Shaping an antibody against a SmpA/OmlA domain

A glutamate interrupts a run of small and hydrophobic residues on the target, a lipoprotein SmpA/OmlA domain-containing protein from Methylococcales. The binder modelled against this site is an antibody Fv. Every structure and effect on binding described here comes from computation, not experiment.

Target sequence: MLGLSGCSGGEADIGDLKSSIGMSKEEVEARFGKPQSSILEASIDHPGGYWVYKVKSGASCKLRFDLPPRVIGADC

Starting antibody: VH: QVQLQQSGAELAKPGASVNLSCKASGYTFTNSFMHWVKQRPGQGLEWIGYIFPRKDYASYNQQFKDKATLTADKSSSTAYMQLSRLTYEDSSVYYCARILFNRVEGDRDNEVWGTGTTVTVSS VL: DVLMTQIPLSLPVSLGDQASISCRSSQNLQDSNDPTNIEWYLQKPGQSPKLLIYKNSDRASGVPDRFSGSGSGTDFTLKISRVEAEDLGVYYCFQLSLEPLTFGSGTKLEIK

This is the structural model for those sequences.
């Protein structure tokens, strides 16, 4: 019997996502599952784009990426 | 005024390499992505990749990873694409383009494409 | 990779006609209320592509208001309310949401 197969790696809280600073995209996905959305909307302060995660509270958090892609911020 | 000046036409033999250049003016070169796009004669557009000069970081379409190498010289505001191990399928027009991922109204005024460099691979 | 399928491949029109060009993505590009990062280009013979629409519906500077973009999810449309001779050429959609960035196959707008 598969348990929670196919689900994003469960719901995270805001503190969990803020602790992701420095993680690669692979590390983030391994820990938190696939993002709700993946946006290649780059700017000088997140040239690697950002990912959106929905946290336990129902809020959406943006994980901003640098280049090479590492998390440089989480905005909730 | 934003301008991208591309190097002249290249004629090369199979197996050779060519280096294409794209000189930018009218904006802060290091703060923008420079994209490269291939167009075979009479065919559509294929995205090759981009370089972000401030971080000296390039990202590639996987199908071009072993064909193209993107670099930038920040002091001359020039992006380069080297095409290696040329085959007849590499004969195309190659564009550089300043394509803006993020925008404020008006930023797209400065989205510009070069006029293209024709590469012809012939024995 | 996101496949962008354009229809029609060829669109013959008379000047003054309304034209509609469709672009469908192989996966959903809409994931929030943010505008989808879809661009539309026109390429005339012998010229480089020129941006018409960015962020799905915003017109680039100097682009006449007869051009409009719309859509969401997987389905995107460029409309020309009244075709003029300078509008003839090949139209491409382009998605910038997921790497690799991908163009549609192109739609040739031409006179009947």
């Amino acid at each position: 019997m598969l348990g929670l197969s196919g689900c994003s790696g469960g719901e995270a809280d805001i503190g969990d996502l803020k602790s992701s600073i420095g993680m690669s995209k692979e590390e983030v996905e391994a820990r938190f599952g696939k993002p709700q959305s993946s946006i290649l909307e780059a700017s000088i302060d997140h040239p690697g784009g950002y990912w959106v995660y929905k946290v336990k509270s129902g809020a959406s958090c943006k994980l901003r990426f640098d280049l090479p892609p590492r998390v440089i911020g989480a905005d909730c | 005024q934003v301008q991208l000046q591309q190097s002249g036409a290249e004629l090369a033999k199979p197996g050779a390499s060519v280096n294409l250049s794209c000189k930018a003016s009218g904006y802060t070169f290091t703060n923008s992505f420079m994209h490269w796009v291939k167009q075979r004669p009479g065919q559509g557009l294929e995205w090759i990749g981009y370089i972000f000069p401030r971080k000296d970081y390039a990202s590639y379409n996987q199908q071009f990873k072993d064909k193209a190498t993107l670099t930038a010289d920040k002091s001359s505001s020039t992006a380069y694409m080297q095409l290696s191990r040329l085959t007849y399928e590499d004969s195309s027009v190659y564009y550089c383009a300043r394509i803006l991922f993020n925008r404020v109204e008006g930023d797209r005024d400065n989205e510009v494409w070069g006029t293209g460099t024709t590469v012809t691979v012939s024995s | 990779d996101v496949l962008m399928t354009q229809i029609p491949l060829s669109l013959p029109v008379s000047l003054g006609d309304q034209a509609s060009i469709s672009c469908r993505s192989s996966q959903n590009l809409q994931d929030s209320n943010d505008p989808t990062n879809i661009e539309w280009y026109l390429q005339k013979p012998g010229q480089s592509p020129k941006l018409l629409i960015y962020k799905n519906s915003d017109r680039a500077s100097g682009v006449p208001d007869r051009f409009s973009g719309s859509g969401s999810g997987t389905d995107f449309t460029l409309k020309i309310s009244r075709v003029e001779a300078e509008d003839l050429g090949v139209y491409y959609c382009f998605q910038l949401s997921l790497e690799p960035l991908t163009f549609g196959s192109g739609t040739k707008l031409e006179i009947k």

Numbering is sequential along each chain, and antibody residues are marked heavy or light. The glutamate is target Glu41. Initially, the light chain meets target Ser37 through Glu41, while heavy-chain aromatic rings cover target Leu40 through Ala42, Pro47, and Leu67 through Pro69. Each mutant is compared with its parent, the best design so far.

What happens with heavy F101L, light S97P and light L98I together? Predicted binding is weaker. In the parent, heavy Phe101 of CDR-H3 rests on target Leu40, Glu41 and Ala42, while the two CDR-L3 residues only graze the surface. The mutant cannot be placed reliably, so its contacts offer no explanation.

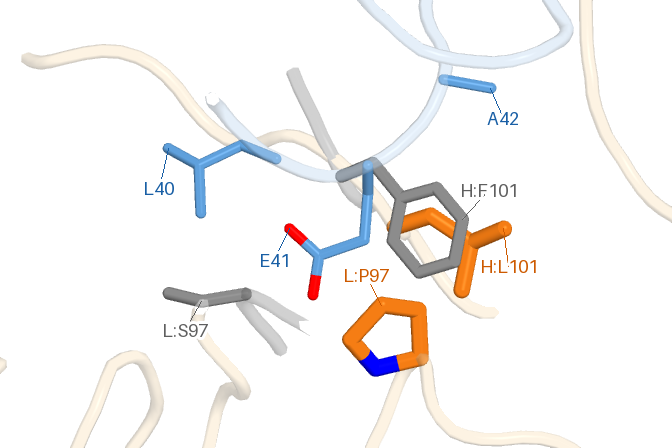
Heavy F101L and light S97P near target Leu40, Glu41 and Ala42, with old side chains gray, new ones orange and target residues blue. In every panel, a dashed line is a polar contact in that particular model; the discussion ignores those that don't recur across predictions.

Does heavy R103Y matter? The change is predicted to be harmless but brings no gain, so the parent stays. Neither arginine nor tyrosine at this CDR-H3 position touches the target consistently.

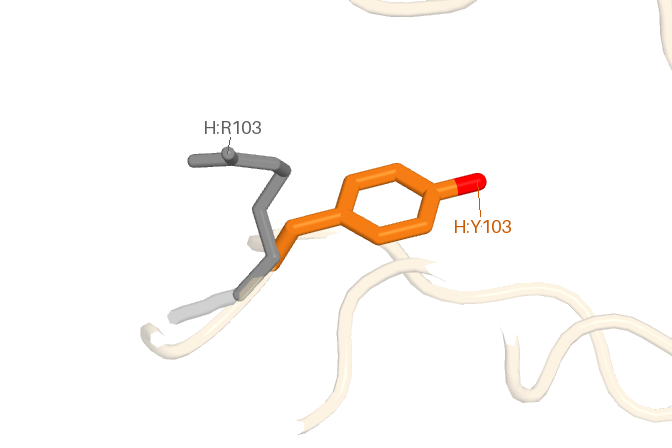
Heavy R103Y, with no target residue near enough to draw.

How does heavy N102K fare with light N37F? The predicted effect is negative. Heavy Asn102 lies against target Ala42 and Ser43, whereas lysine only brushes Glu41, and heavy Phe101 loses Ala42 too. Light Phe37 in CDR-L1 gains target Ile39, apparently too little to compensate.

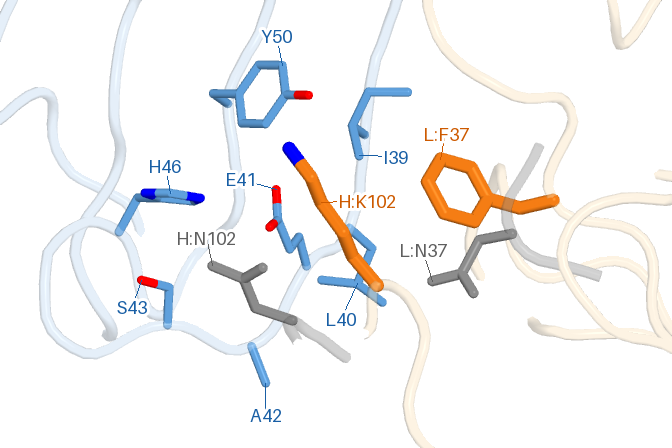
Heavy N102K and light N37F beside target Ile39 through Ser43.

What does heavy F33W do? Predicted binding is stronger, and this mutant becomes the parent. The CDR-H1 ring keeps target Ala42 and Pro47 while exchanging Leu67 for Ser43. The broader indole probably covers these small loop residues more fully.

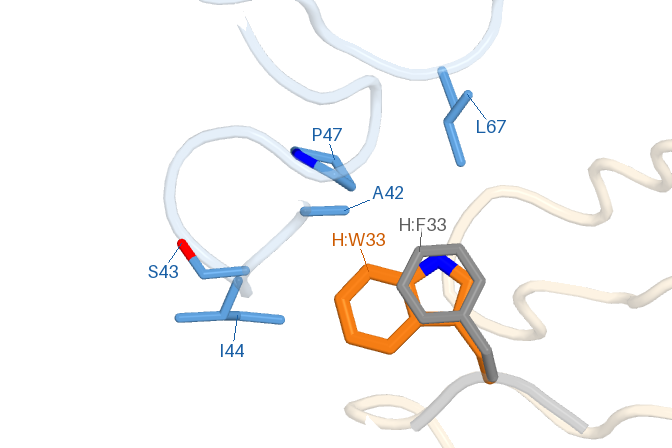
Heavy F33W with target Ala42, Ser43, Pro47 and Leu67.

What about light S97L? It is predicted to be harmful. Leucine keeps serine's backbone hydrogen bond with target Leu40 and adds packing on Ile39, while light Leu98 gains target Ser38. However, the salt bridge from light Lys55 to target Glu41 disappears, which may outweigh those gains.

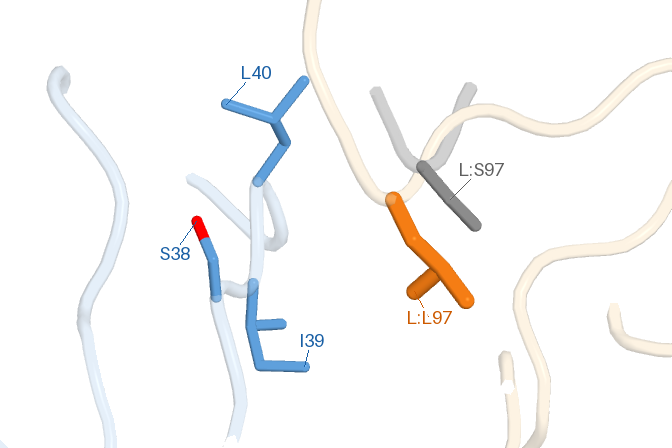
Light S97L beside target Ser38, Ile39 and Leu40.

What follows from heavy W33F with light L101S? Predicted binding is much weaker. Heavy Phe33 trades target Ser43 back for Leu67, undoing the earlier improvement. Light Ser101 lacks leucine's glancing contact with target Leu40, a possible further cost that is not tested alone.

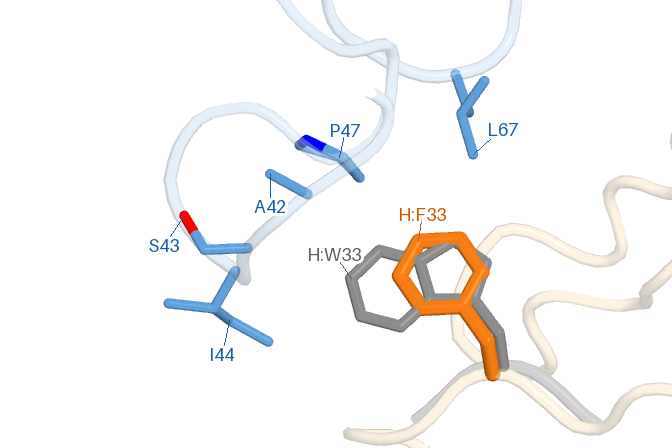
Heavy W33F with target Ala42, Ser43, Pro47 and Leu67.

How does light S97L behave alongside light E99D? The pair has a negative predicted effect. Light Leu97 again reaches target Ile39, and the shorter light Asp99 still rests on target Leu40. The bridge between light Lys55 and target Glu41 is again lost, a plausible shared cause.

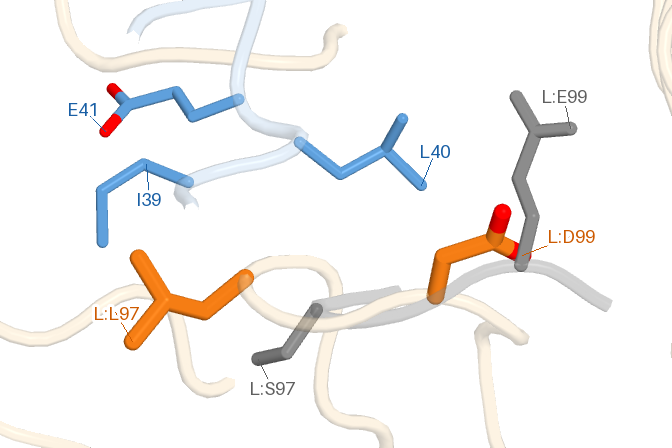
Light S97L and E99D beside target Ile39, Leu40 and Glu41.

And light N37F, S97L and E99D together? Predicted binding weakens. Light Phe37 lies against target Glu41, where asparagine only skimmed Leu40. Light Leu97 gains target Ile39 but loses the backbone bond to Leu40, and light Asp99 has no lasting contact. A looser hold on target Leu40 may be responsible.

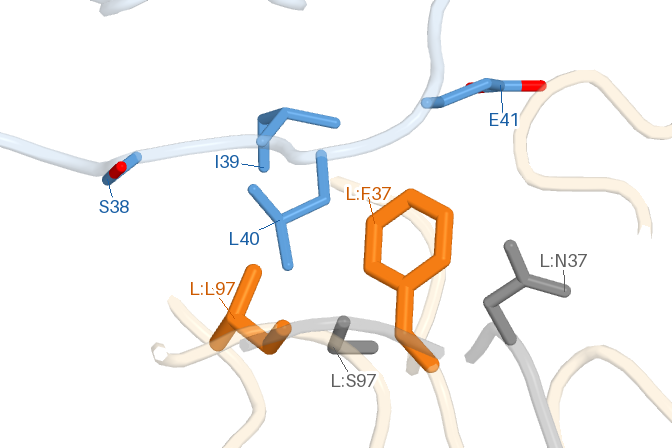
Light S97L and N37F near target Ser38 through Glu41.

What is the effect of heavy K55R? Predicted binding is essentially unchanged, and the parent stays. Both long, positive side chains at this CDR-H2 position pair with target Asp66 and lean on Leu67. An added contact between light Asp31 and target Ser37 brings no evident benefit.

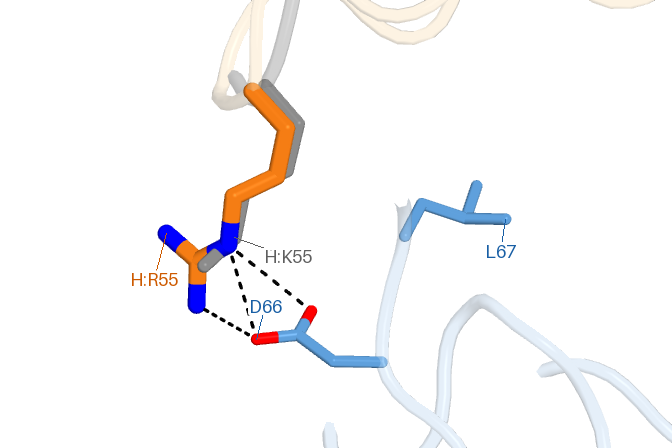
Heavy K55R with target Asp66 and Leu67.

What comes of heavy Y50L, F52W and F101D? The combination is predicted to be very harmful, and no dependable binding arrangement emerges. In the parent, heavy Tyr50 grazes target Leu67, heavy Phe52 covers target Ile44, Pro47 and Leu67, and heavy Phe101 covers target Leu40 through Ala42. Aspartate could sacrifice packing and repel target Glu41, but the three changes cannot be separated.

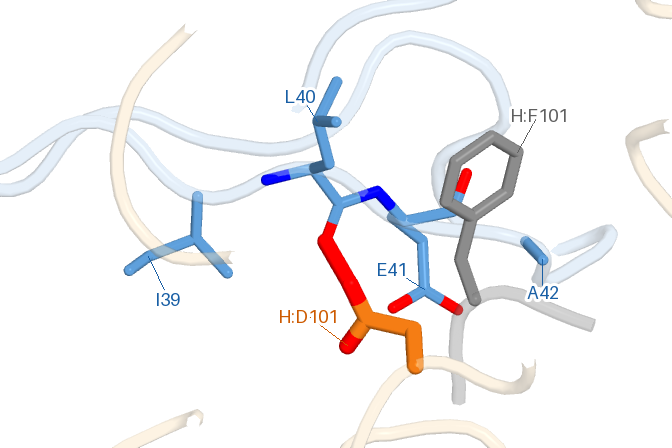
Heavy F101D near target Ile39 through Ala42.

How do heavy A58S, light L29P and light D34E perform? Their predicted effect is negative. Light Glu34 settles on target Ile39, escaping aspartate's proximity to Glu41 but giving up its hydrogen bond to target Tyr50. Light Pro29 drops a faint contact with target Ile39, and heavy position 58 stays out of contact. Light Ser97 also loses its backbone bond to target Leu40, so missing hydrogen bonds may explain the result.

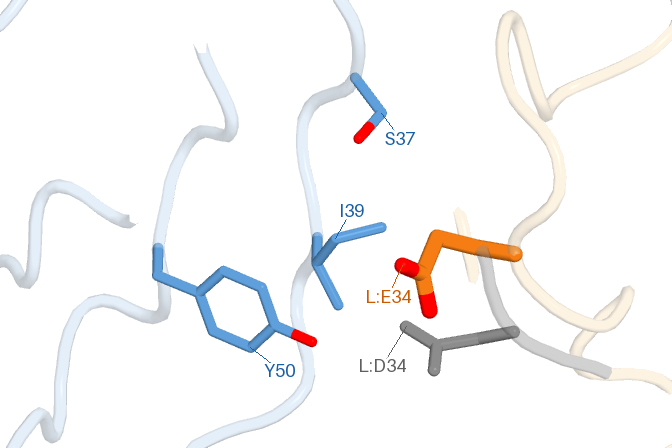
Light D34E near target Ser37, Ile39 and Tyr50, with the old binder laid onto the new pose.

What if heavy K55F joins light S97L and E99D? Predicted binding strengthens, and all three pass into the new parent. Heavy Phe55 gives up the salt bridge to target Asp66 and covers hydrophobic Leu67 and Pro68. Light Leu97 packs against target Ile39 and forms backbone bonds with Leu40 and Glu41, while light Asp99 adds one with target Ser38.

The antibody also shifts. Heavy Trp47 and Tyr50 reach target Leu40, heavy Trp33 exchanges target Ser43 and Pro47 for Leu67, and heavy Asn31 leaves target Ile44. Since the light pair alone is predicted to be harmful, heavy K55F makes the difference in this background, perhaps by favoring the shifted arrangement.

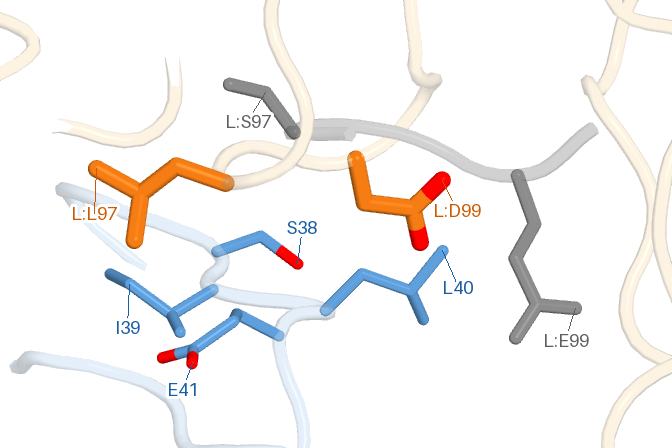
Light S97L and E99D along target Ser38 through Glu41.

What does heavy R103Y do in this parent? Its predicted effect is neutral, and it is not kept. Arginine now forms a salt bridge with target Glu41 and a hydrogen bond to Ser43. Tyrosine instead covers target Ala42, Ser43 and Ile44, which heavy Val104 relinquishes, so gains and losses seem to cancel.

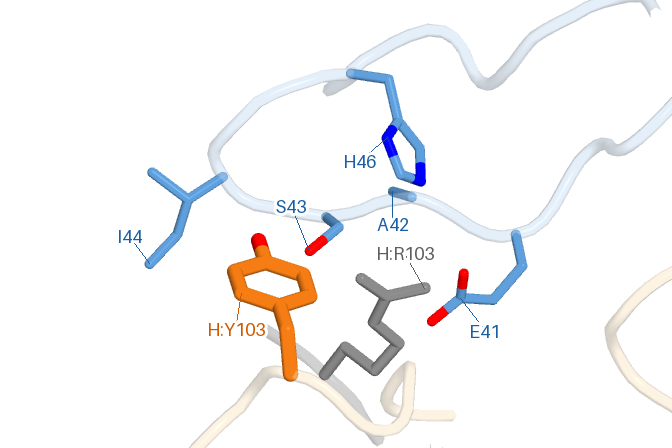
Heavy R103Y with target Glu41 through Ile44.

How about heavy F52Y with light L97A and L98A? Predicted binding is far weaker, and the mutant's placement is uncertain. In the parent, both light leucines press on target Ile39, and heavy Phe52 on target Leu67. Alanines probably offer too little hydrophobic surface, although the added tyrosine hydroxyl could also matter.

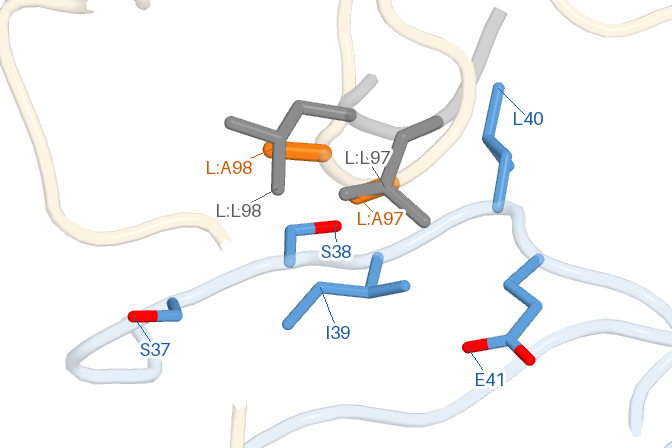
Light L97A and L98A along target Ser37 through Glu41.

What does light N37F do alone? It is predicted to be very harmful. Both side chains touch target Glu41, but in the mutant heavy Arg103 stops packing there, and heavy Trp33 and Val104 lose target Ala42. Although heavy Phe101 gains target Leu40, the bulky new ring seems to disturb its neighbors and may suit the glutamate less than an amide does.

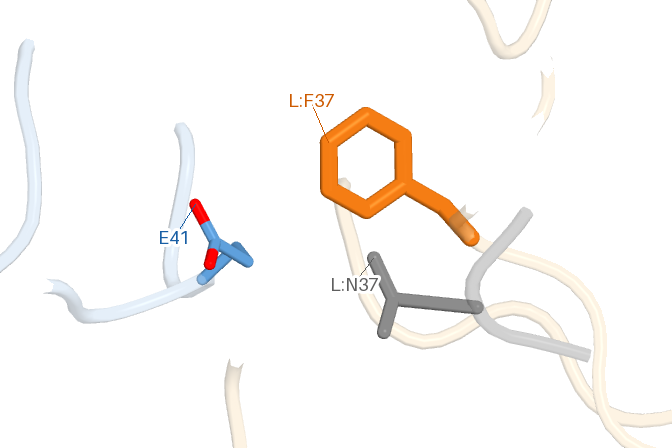
Light N37F beside target Glu41.

Where do heavy F55V, light L98F and light D99L lead? The predicted effect is strongly negative. Heavy Val55 keeps target Leu67 but misses Pro68. Light Phe98 leaves target Ile39 and merely skims Ser38, while light Leu99 loses both the backbone bond to target Ser38 and the packing on Leu40. Heavy Asn31 and Trp33 return to their earlier contacts, and heavy Trp47 and Tyr50 release target Leu40, suggesting that these changes together undo the shift.

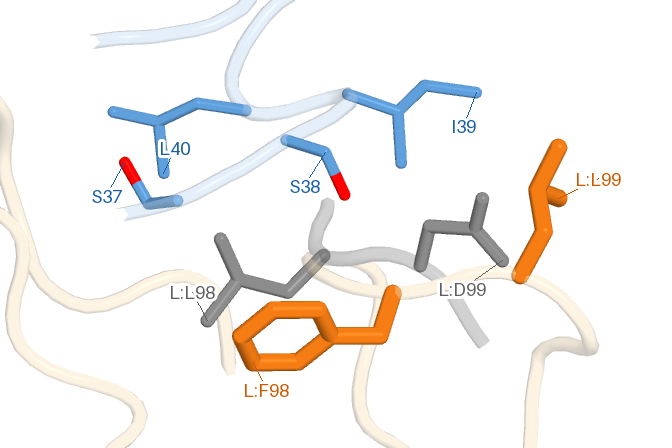
Light L98F and D99L near target Ser37 through Leu40.

What results from heavy F101W with heavy R103Y? The pair is predicted to be helpful and is carried forward. Heavy Trp101 adds target Leu40 to phenylalanine's contacts with Glu41 and Ala42. Heavy Tyr103 again replaces arginine's polar bonds with packing on target Ala42 through Ile44, taking over from heavy Val104. Because heavy R103Y alone is neutral, the larger ring of heavy Trp101 probably supplies the gain, possibly in concert with the tyrosine, even though light Asp34 comes near the like-charged target Glu41.

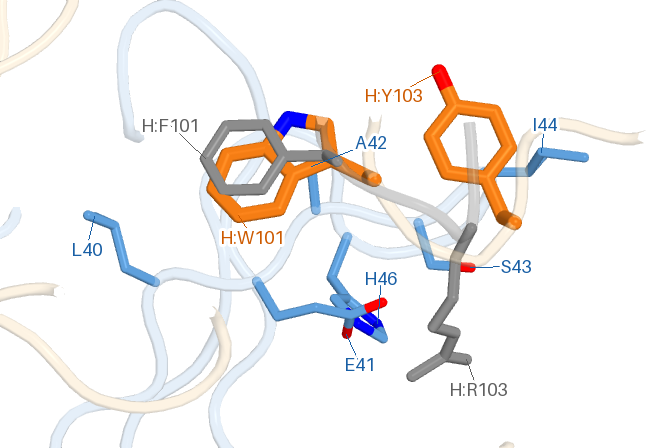
Heavy R103Y and F101W with target Leu40 through Ile44.

This mutant is the best overall, with far stronger predicted binding than the start. It carries heavy F33W, K55F, F101W and R103Y, plus light S97L and E99D.

Final antibody: VH: QVQLQQSGAELAKPGASVNLSCKASGYTFTNSWMHWVKQRPGQGLEWIGYIFPRFDYASYNQQFKDKATLTADKSSSTAYMQLSRLTYEDSSVYYCARILWNYVEGDRDNEVWGTGTTVTVSS VL: DVLMTQIPLSLPVSLGDQASISCRSSQNLQDSNDPTNIEWYLQKPGQSPKLLIYKNSDRASGVPDRFSGSGSGTDFTLKISRVEAEDLGVYYCFQLLLDPLTFGSGTKLEIK

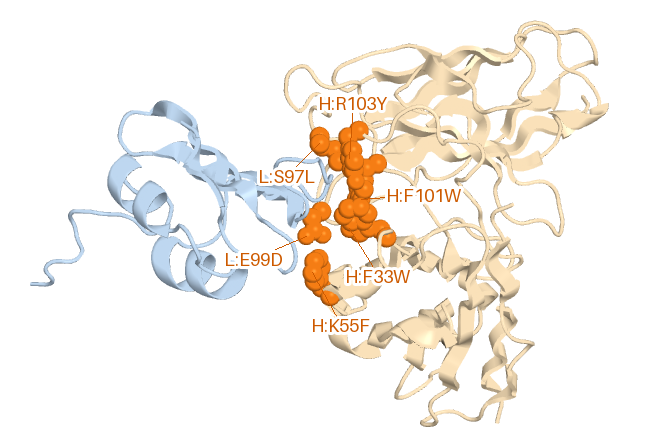
The whole final complex, with the target pale blue, the binder pale orange and side chains that differ from the start as orange spheres.

The predictions favor aromatic cover over two target patches. Heavy Phe52, Phe55 and Tyr57 gather around target Leu67 and the adjoining prolines. Heavy Trp101 spans target Leu40 through Ala42, with heavy Trp47 and Tyr50 also on Leu40, and heavy Trp33 links the patches. Heavy position 103 accepts arginine or tyrosine. In CDR-L3, light Leu97 and Leu98 offer aliphatic surface to target Ile39, while light Leu97 and Asp99 bond to the target backbone, a pairing favored only when heavy Phe55 is present.

The clearest thing to avoid is phenylalanine at light position 37, beside target Glu41. With less certainty, because the changes come in groups, the predictions also disfavor removing the ring at heavy position 55 or 101, shrinking the CDR-L3 leucines, and disturbing the backbone bonds along target Ser38 through Glu41.